Interviewer: The target is large ribosomal subunit protein uL23 from a Candidatus Aenigmatarchaeota archaeon: MAEAVKREKSAAKKVTKAASDKKKSSLPPLTNPWTILQYPHLTEKSIGLVESKNTLVFVVDPRMNKKQVKWAVEHAFSVRVTNVNVLNDRKNRKRAFVTLAKENNALDIATRLGMI

The starting antibody Fv, numbered sequentially along each chain, is: VH: EVQLQQSGPELVQPGASVKISCKTSGYTFTSYVMHWVKQSHGKSLEWIGGILPRYGKISYKQSFKDKATLTVDKSSSTAYMELNSLTSEDSAVYYCATRNFNYWGQGTLVTVSA VL: DILLTQSPAILSVSPGERVSFSCRASQSIFFFLHWFQQRINGSPRLLIEYIPVLASGIPSRFSGSGSGTDFTLTINSVESEDIADYYCQQRYEEPRTFGSGTKLEIK

Predicted complex (target, then binder):
């Protein structure tokens, strides 16, 4: 399963790179961060991470890597991200654990967005 | 099971104050924002504000900053909203809601008599 | 404040029909649009937690779609218990705002 997912990502990445090279003469606008961030992951455990670890948990597009998730969160919220960990769950959803720099308060963001 | 039980209806005179309670059970009260929502008869819903009980962090819609005061009692898992200087425009049903608006109280009717 | 415009004000349909509710935001709110049902004398009930995610216990005949400024709630086969007012809400920024509502009537 991991090898098949990795191979599909490599193929998708290769196609994306070829399309990007083709599209350089007619490139669309930058990707909207909210096409990468699908919705918040809201469980007692993940909500606890907001407070204990300054960490937001999102379900993200499975095709996206840690760098793209970091970019999306930084641009969506005007914050600095220090770490991204990802996990594929049993339902083939990719969860991203996004830790903010100490100058950015994950609790304020979670409260504003109705995550808590 | 999550429950939000609001205090009963209020009939009050103009200029008075009223304090509405929202007693909760079935979830971790301190971890989630308690929201308050106004609904005038036959009209849409209007967000008043929210309070995060663990820190007492409060947000108000600007138009309610001088009208409403949100407080909590953590020991009884109860949220309160006080409305002051009541006028007929404050006559409405008031709701508490929490857990990202997944759970709502039954509403409290406030009637300000002329 | 972000204005949410719901149309039409009243929908009147027969049981089993497909119905769609429209909500338009005054600025992009991306996917931060939520839907509520309110039956007569009842409290609001969350239908769409985050598009397209249904809130817990909501029947699969409900679905939410859209992004940016244009959003739709759909009931693919209306039932009599769906007689209610329907409201959209945005949570992209404070203050939270609601649409003016659409009343669903069953012929």
């Amino acid at each position: 399963m991991a090898e098949a997912v990795k191979r599909e990502k490599s193929a998708a990445k290769k196609v994306t790179k070829a399309a990007s090279d083709k599209k350089k003469s007619s490139l669309p606008p930058l990707t909207n961060p909210w096409t990468i961030l699908q919705y918040p992951h809201l469980t007692e455990k993940s909500i606890g991470l907001v407070e204990s670890k300054n960490t937001l948990v999102f379900v993200v597009d499975p095709r996206m890597n840690k760098k793209q998730v970091k970019w999306a969160v930084e641009h969506a919220f005007s914050v600095r991200v220090t770490n991204v960990n990802v996990l594929n769950d049993r339902k083939n959803r990719k969860r991203a654990f996004v830790t903010l720099a100490k100058e950015n308060n994950a609790l304020d963001i979670a409260t504003r967005l109705g995550m808590i | 099971e999550v429950q939000l039980q609001q205090s009963g209806p209020e009939l009050v005179q103009p200029g008075a104050s009223v304090k509405i309670s929202c007693k909760t059970s079935g979830y971790t009260f301190t971890s989630y924002v308690m929201h308050w929502v106004k609904q005038s008869h036959g009209k849409s819903l209007e967000w008043i504000g929210g309070i995060l009980p663990r820190y007492g962090k409060i947000s108000y819609k600007q138009s309610f900053k001088d009208k409403a005061t949100l407080t909590v009692d953590k020991s009884s898992s109860t949220a309160y909203m006080e409305l002051n200087s009541l006028t007929s425009e404050d006559s409405a049903v008031y709701y508490c809601a929490t857990r990202n608006f997944n759970y709502w109280g039954q509403g409290t009717l406030v009637t300000v008599s002329a | 404040d972000i204005l949410l415009t719901q149309s039409p004000a009243i929908l009147s349909v027969s049981p089993g029909e497909r119905v769609s509710f429209s909500c338009r935001a005054s600025q992009s709110i991306f996917f931060f649009l939520h839907w509520f049902q309110q039956r007569i004398n009842g409290s609001p009930r969350l239908l769409i937690e985050y598009i397209p995610v249904l809130a817990s216990g909501i029947p699969s005949r409900f679905s939410g779609s859209g992004s940016g400024t244009d959003f739709t709630l759909t009931i693919n086969s209306v039932e009599s218990e769906d007689i209610a007012d329907y409201y959209c809400q945005q949570r992209y920024e404070e203050p939270r705002t609601f649409g003016s509502g659409t009343k669903l009537e069953i012929k």

Designer: Every structure and binding effect discussed here is computed, not measured.

Interviewer: Suppose we introduce VH L52M and N100I with VL F32L and Y92L. What happens to binding?

Designer: VH N100 hydrogen-bonds to the backbone of target M115 and I116, and VL F32 rests against target W34 and L113; the other two only graze the target. Predicted binding decreases. No reliable pose emerges, so the cause is uncertain, though an isoleucine side chain cannot make those hydrogen bonds.

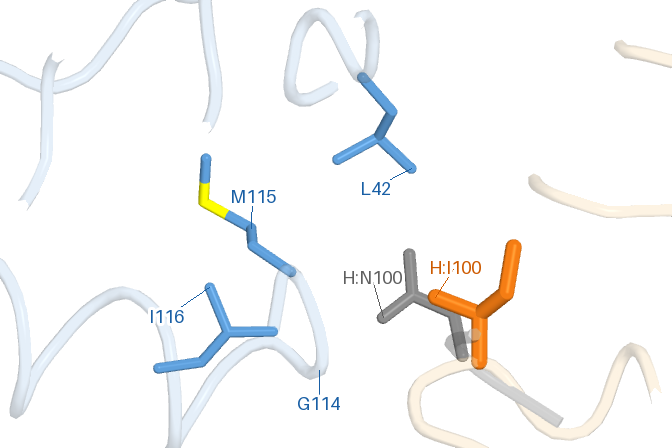
VH N100I near target M115 and I116, with the old side chain gray, the new one orange and target residues blue. Dashes in these pictures mark polar contacts in a single prediction; the text follows the consensus of the predictions, so the two can differ.

Interviewer: What do VH Y32N and R54G with VL Y50D do to affinity?

Designer: VH Y32 hydrogen-bonds to target E44, VH R54 forms a salt bridge with target E51, and VL Y50 lies against target P40. The mutations reduce predicted affinity. The pose is uncertain, but shortening three contacting side chains may remove too much interface.

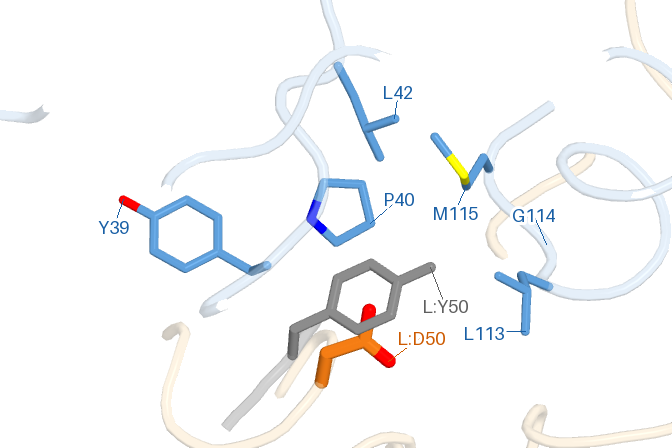
VL Y50D, overlaid on the baseline pose, near target Y39, P40 and L42.

Interviewer: How would you classify the effect of VL F30Y and F32H on binding?

Designer: Both phenylalanines touch target W34, and VL F32 also reaches target L113. Predicted binding is essentially unchanged. The tyrosine adds target N32 and the histidine loses L113, but both rings still meet W34, which may be enough.

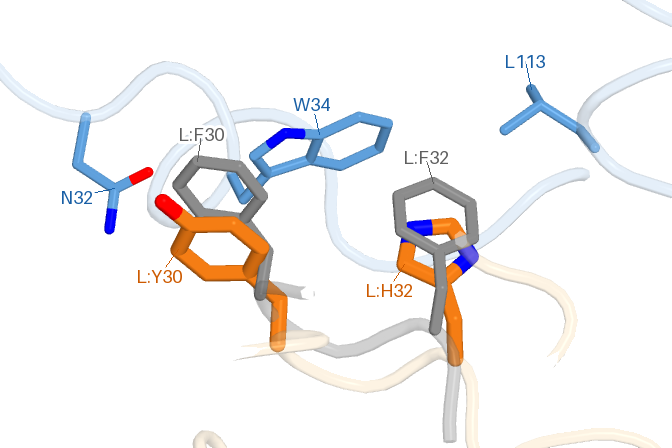
VL F30Y and F32H with target N32, W34 and L113.

Interviewer: With VH V33Q and R54K, would binding suffer?

Designer: The valine contacts target I116, and the arginine pairs with target E51. No, it is expected to hold steady. The glutamine shifts to target T111 and the lysine finds no lasting partner, suggesting that this salt bridge is dispensable here.

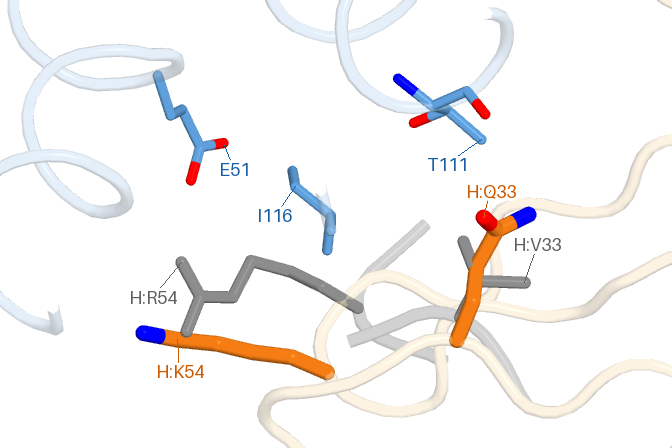
VH V33Q and R54K with target E51, T111 and I116.

Interviewer: Would VH Y32R and R99N give me a better binder?

Designer: VH Y32 contacts target E44 and I47, while VH R99 only brushes E44. No, the prediction is an equivalent binder. The new arginine makes a salt bridge to target E44 and keeps I47, and the asparagine meets target I116. One polar partner for the glutamate seems to substitute for another.

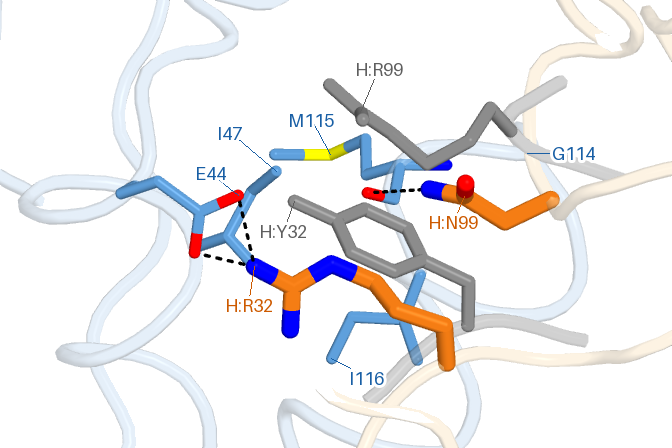
VH Y32R and R99N with target E44, I47 and I116.

Interviewer: Do VH R54P and R99Y with VL F32V strengthen binding?

Designer: VH R54 pairs with target E51, VH R99 grazes target E44, and VL F32 touches target W34 and L113. No, predicted binding gets much weaker, with no dependable pose. Proline might distort CDR-H2, but its effect cannot be separated from the others.

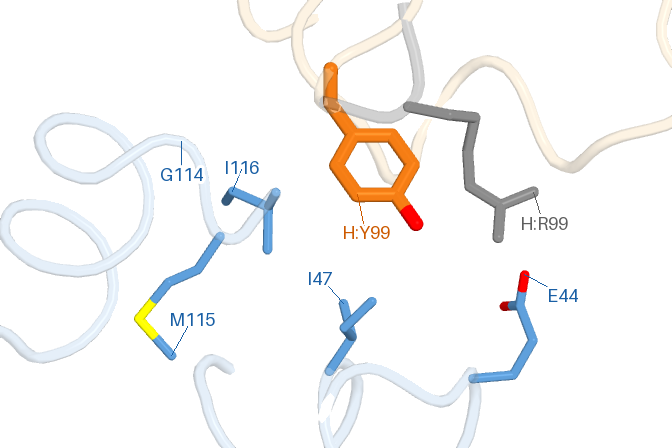
VH R99Y, overlaid on the baseline pose, near target E44, I47 and I116.

Interviewer: Say I introduce VL F32A and Y92F. What happens?

Designer: VL F32 sits against target W34 and L113, while VL Y92 hardly reaches L113. Computed binding stays about where it is. The alanine has no stable contact, but VL F92 now meets target W34, so one ring may compensate for the other.

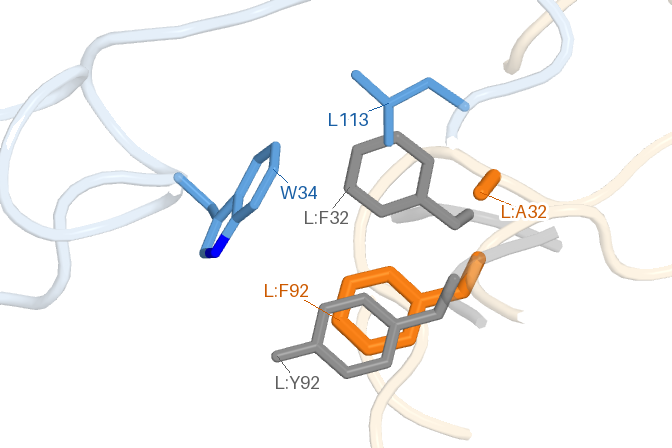
VL Y92F and F32A with target W34 and L113.

Interviewer: What do VH R54K and VL R96D do to affinity?

Designer: VH R54 pairs with target E51, and VL R96 hydrogen-bonds to the backbone of target T111 and R112. They lower modelled affinity. The lysine keeps the salt bridge, whereas the aspartate loses contact. Neither mutation is tested alone, but a plausible reason is that aspartate cannot donate hydrogen bonds to backbone carbonyls.

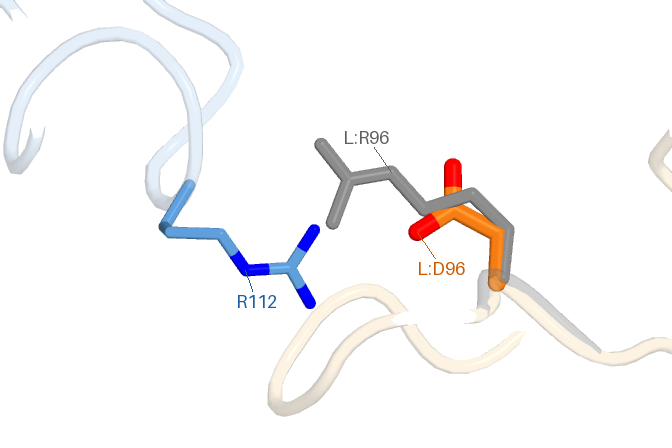
VL R96D near target R112, with the baseline binder overlaid on the new pose.

Interviewer: Is binding increased, decreased or unchanged by VH V33M, L52F and R99K?

Designer: The valine touches target I116, the leucine skims target L107, T111 and I116, and the arginine grazes target E44. Decreased, in the prediction. The methionine and phenylalanine add packing, but the lysine has no steady partner and VH Y55 loses its hydrogen bond to target E51. The extra bulk may crowd that patch.

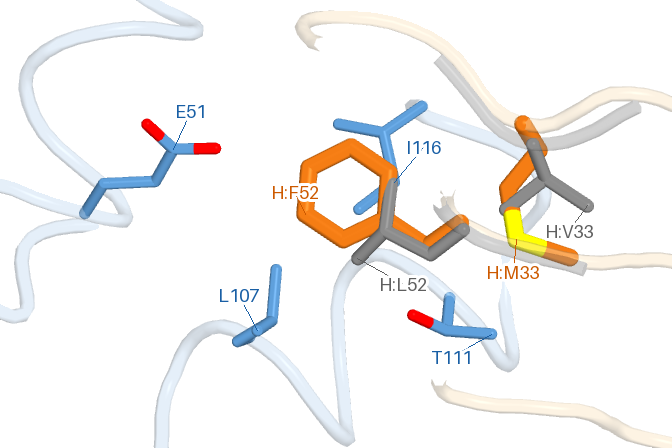
VH L52F and V33M with target E51, L107, T111 and I116.

Interviewer: Would binding suffer with VH V33Q and VL F31Q?

Designer: VH V33 contacts target I116, and VL F31 lies across target W34, Q38 and Y39. No, it is predicted to hold. VH Q33 meets target T111, and VL Q31 hydrogen-bonds to the backbone of target Q38, perhaps offsetting the lost aromatic packing.

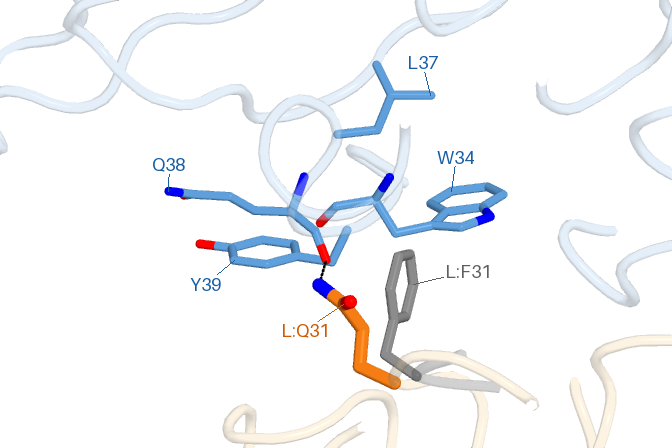
VL F31Q with target W34, Q38 and Y39.

Interviewer: Would ordering VH V33I and N100D with VL V53G get me a better binder?

Designer: VH V33 touches target I116, VH N100 bonds to the backbone of target M115 and I116, and VL V53 touches target Y39. No, a worse binder is predicted, with an unresolved pose. I116 ends the target chain, so its carboxylate might repel the aspartate, though the other mutations could matter too.

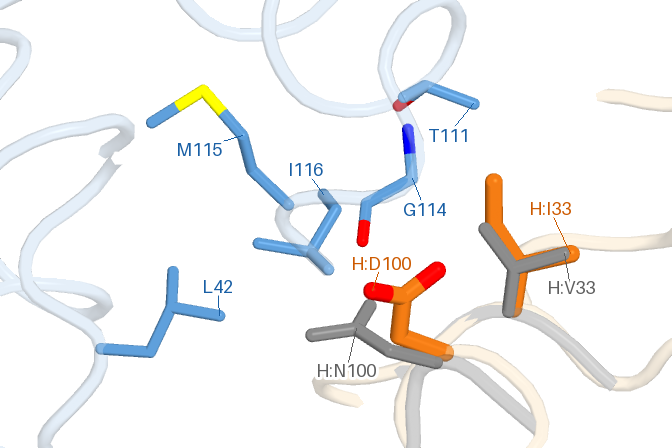
VH N100D and V33I, overlaid on the baseline pose, near target T111, M115 and I116.

Interviewer: Is binding strengthened by VH Y55D and K57I with VL R96Q?

Designer: VH Y55 hydrogen-bonds to target E51, VH K57 pairs with target D108, and VL R96 holds the target backbone at T111 and R112. No, modelled binding is far weaker. There is no trustworthy pose, but adding an acid and removing positive charges probably suits this acidic patch poorly.

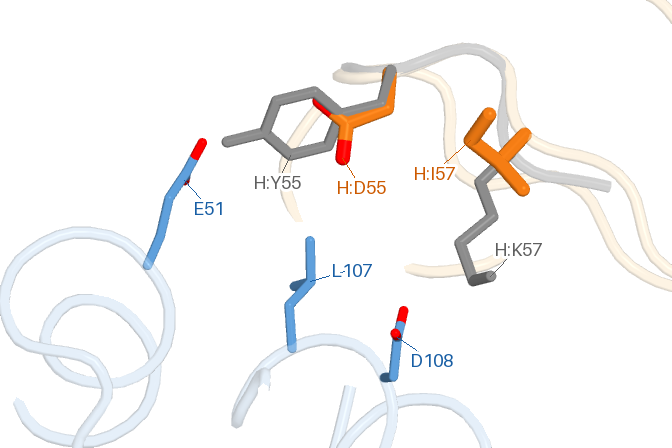
VH K57I and Y55D, overlaid on the baseline pose, near target E51, L107 and D108.

Interviewer: What happens if I introduce VH V33I, Y55P and R99H with VL Y50V?

Designer: In that order, the old residues meet target I116, E51 with L107, E44 faintly, and P40. Predicted binding drops. Losing both tyrosines may cost packing, but without a settled pose the contacts cannot explain it.

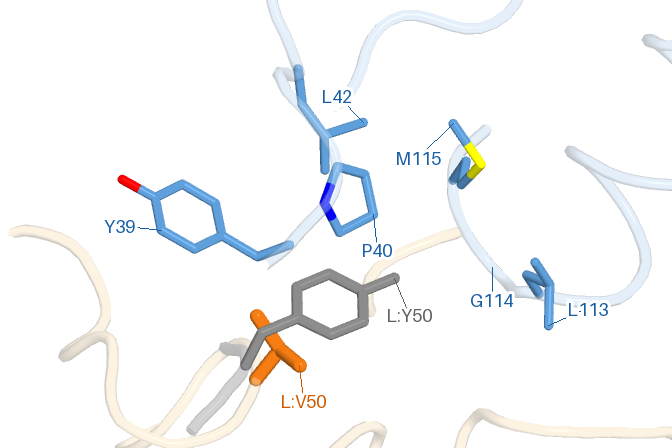
VL Y50V, overlaid on the baseline pose, near target Y39, P40 and L42.

Interviewer: How does affinity respond to VH R54K with VL F30H and F31M?

Designer: VH R54 pairs with target E51; both phenylalanines touch target W34, and VL F31 also covers target Q38 and Y39. Predicted affinity rises, and this design becomes the baseline. The lysine keeps the salt bridge, the methionine fits against target W34 and Q38, and the histidine both touches and hydrogen-bonds to W34. That added bond may help, though no mutation is isolated.

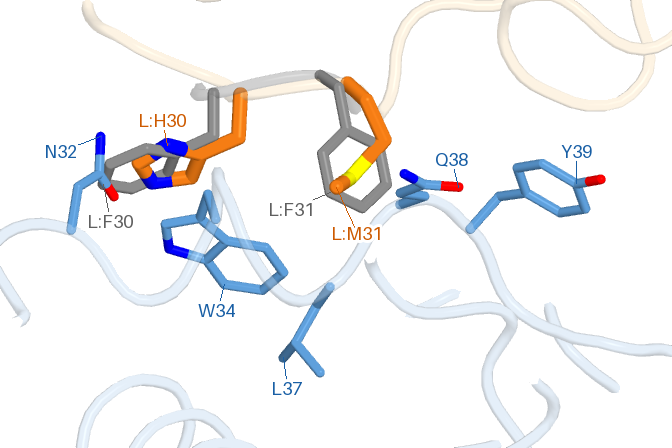
VL F31M and F30H with target W34, Q38 and Y39.

Interviewer: Against that baseline, how do you classify VH T33 and R100 from V33T and N100R, combined with VL P52K and Y92F?

Designer: Here VH V33 touches target I116, and VH N100 bonds to the target backbone from G114 to I116. VL P52 touches target Y39, and VL Y92 has a backbone hydrogen bond with target R112. Predicted binding is increased, so all four carry forward.

The threonine hydrogen-bonds to the backbone of target I116, the arginine lies along target L42 and M115, and the phenylalanine meets target W34; the lysine has no stable contact. VH K57 gains target T111, while VH Y32 loses target I47 and I116. A hydroxyl and a positive charge may suit the target's chain end, but the gain belongs to the set.

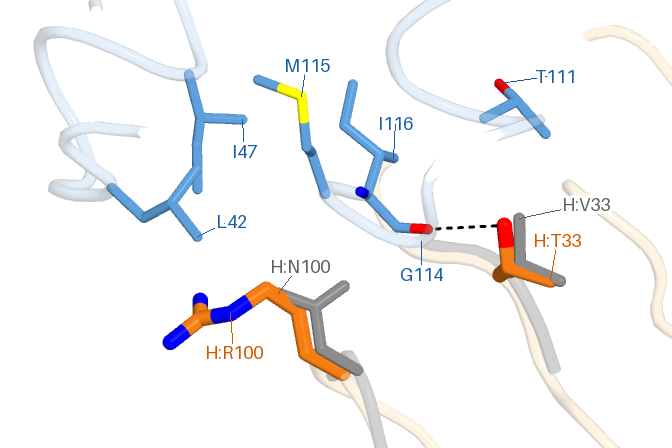
VH N100R and V33T with target L42, M115 and I116.

Interviewer: Would binding suffer from VH Y32L with VL F32P and F92L?

Designer: VH Y32 hydrogen-bonds to target E44, and both phenylalanines contact target W34, with VL F32 also on target L113. Yes, predicted binding suffers badly. VH L32 moves to target I116, neither VL replacement touches W34, and VH K57 loses its salt bridge to target D108. New backbone bonds appear, but apparently cannot make up for those losses.

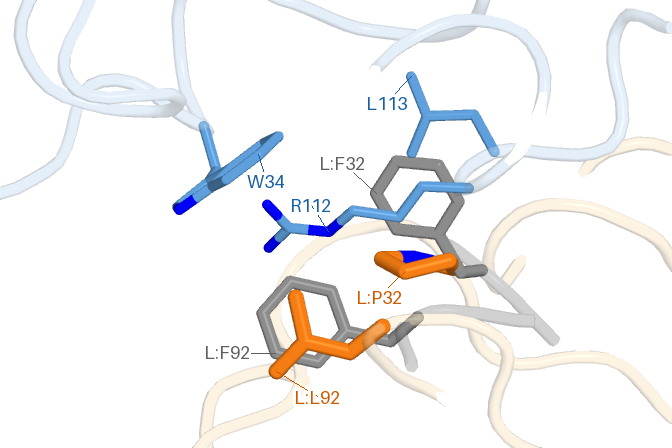
VL F92L and F32P with target W34, R112 and L113.

Interviewer: Would VH Y32N and R100S with VL Y50K and F92G make a better binder?

Designer: VH Y32 bonds to target E44, VH R100 covers target L42 and M115, VL Y50 spans target Y39, P40 and L42, and VL F92 touches target W34. No, a far worse one is predicted. The serine and lysine lose contact, the asparagine only grazes target I116, and the glycine makes a backbone bond with target R112. Stripping so much packing is the likely cause, despite some gains elsewhere.

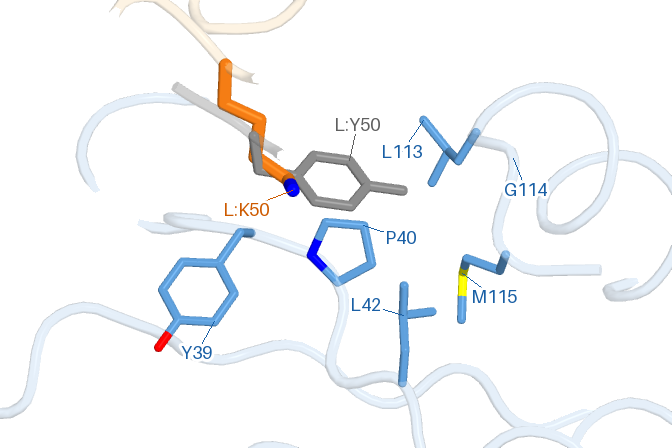
VL Y50K with target Y39, P40 and L42.

Interviewer: Do VH R99K and VL V53L strengthen binding?

Designer: In the baseline, VH R99 forms a salt bridge with target E44, and VL V53 touches target Y39. Yes, predicted binding strengthens, and both are kept. The partners stay the same, so the contacts do not explain the gain; a subtly better fit is possible.

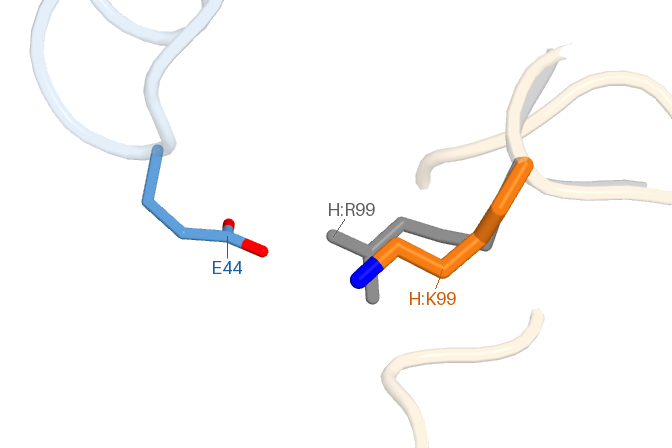
VH R99K with target E44.

Interviewer: Which design is best overall?

Designer: That last one, carrying VH V33T, R54K, R99K and N100R with VL F30H, F31M, P52K, V53L and Y92F. It is predicted to bind far better than the start, with a confidently modelled interface: VH: EVQLQQSGPELVQPGASVKISCKTSGYTFTSYTMHWVKQSHGKSLEWIGGILPKYGKISYKQSFKDKATLTVDKSSSTAYMELNSLTSEDSAVYYCATKRFNYWGQGTLVTVSA VL: DILLTQSPAILSVSPGERVSFSCRASQSIHMFLHWFQQRINGSPRLLIEYIKLLASGIPSRFSGSGSGTDFTLTINSVESEDIADYYCQQRFEEPRTFGSGTKLEIK

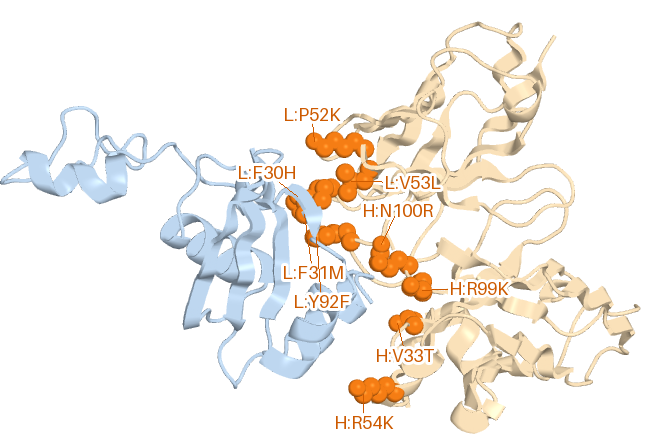
The final complex, with the target pale blue, the binder pale orange and mutated side chains as orange spheres.

Interviewer: What does this target want from a binder?

Designer: The predictions favor positive charges and hydrogen-bond donors facing its acids: VH Y32 and K99 at target E44, VH K54 and Y55 at target E51, and VH K57 at target D108. They also favor donors to its C-terminal backbone, from VH T33 and VL R96, with the long VH R100 side chain along target L42 and M115.

The rest is mostly packing. VL H30, M31, F32 and F92 surround target W34 with rings and a flexible hydrophobic chain, while aromatic VL Y50 and aliphatic VL L53 cover the strand around target Y39.

Designs predicted to bind worse include those with aspartate at contact positions, new prolines in the contacting loops, combined bulk at VH 33 and 52, or several large side chains shortened together. Because the mutations come in groups, these preferences are inferences rather than rules for single residues.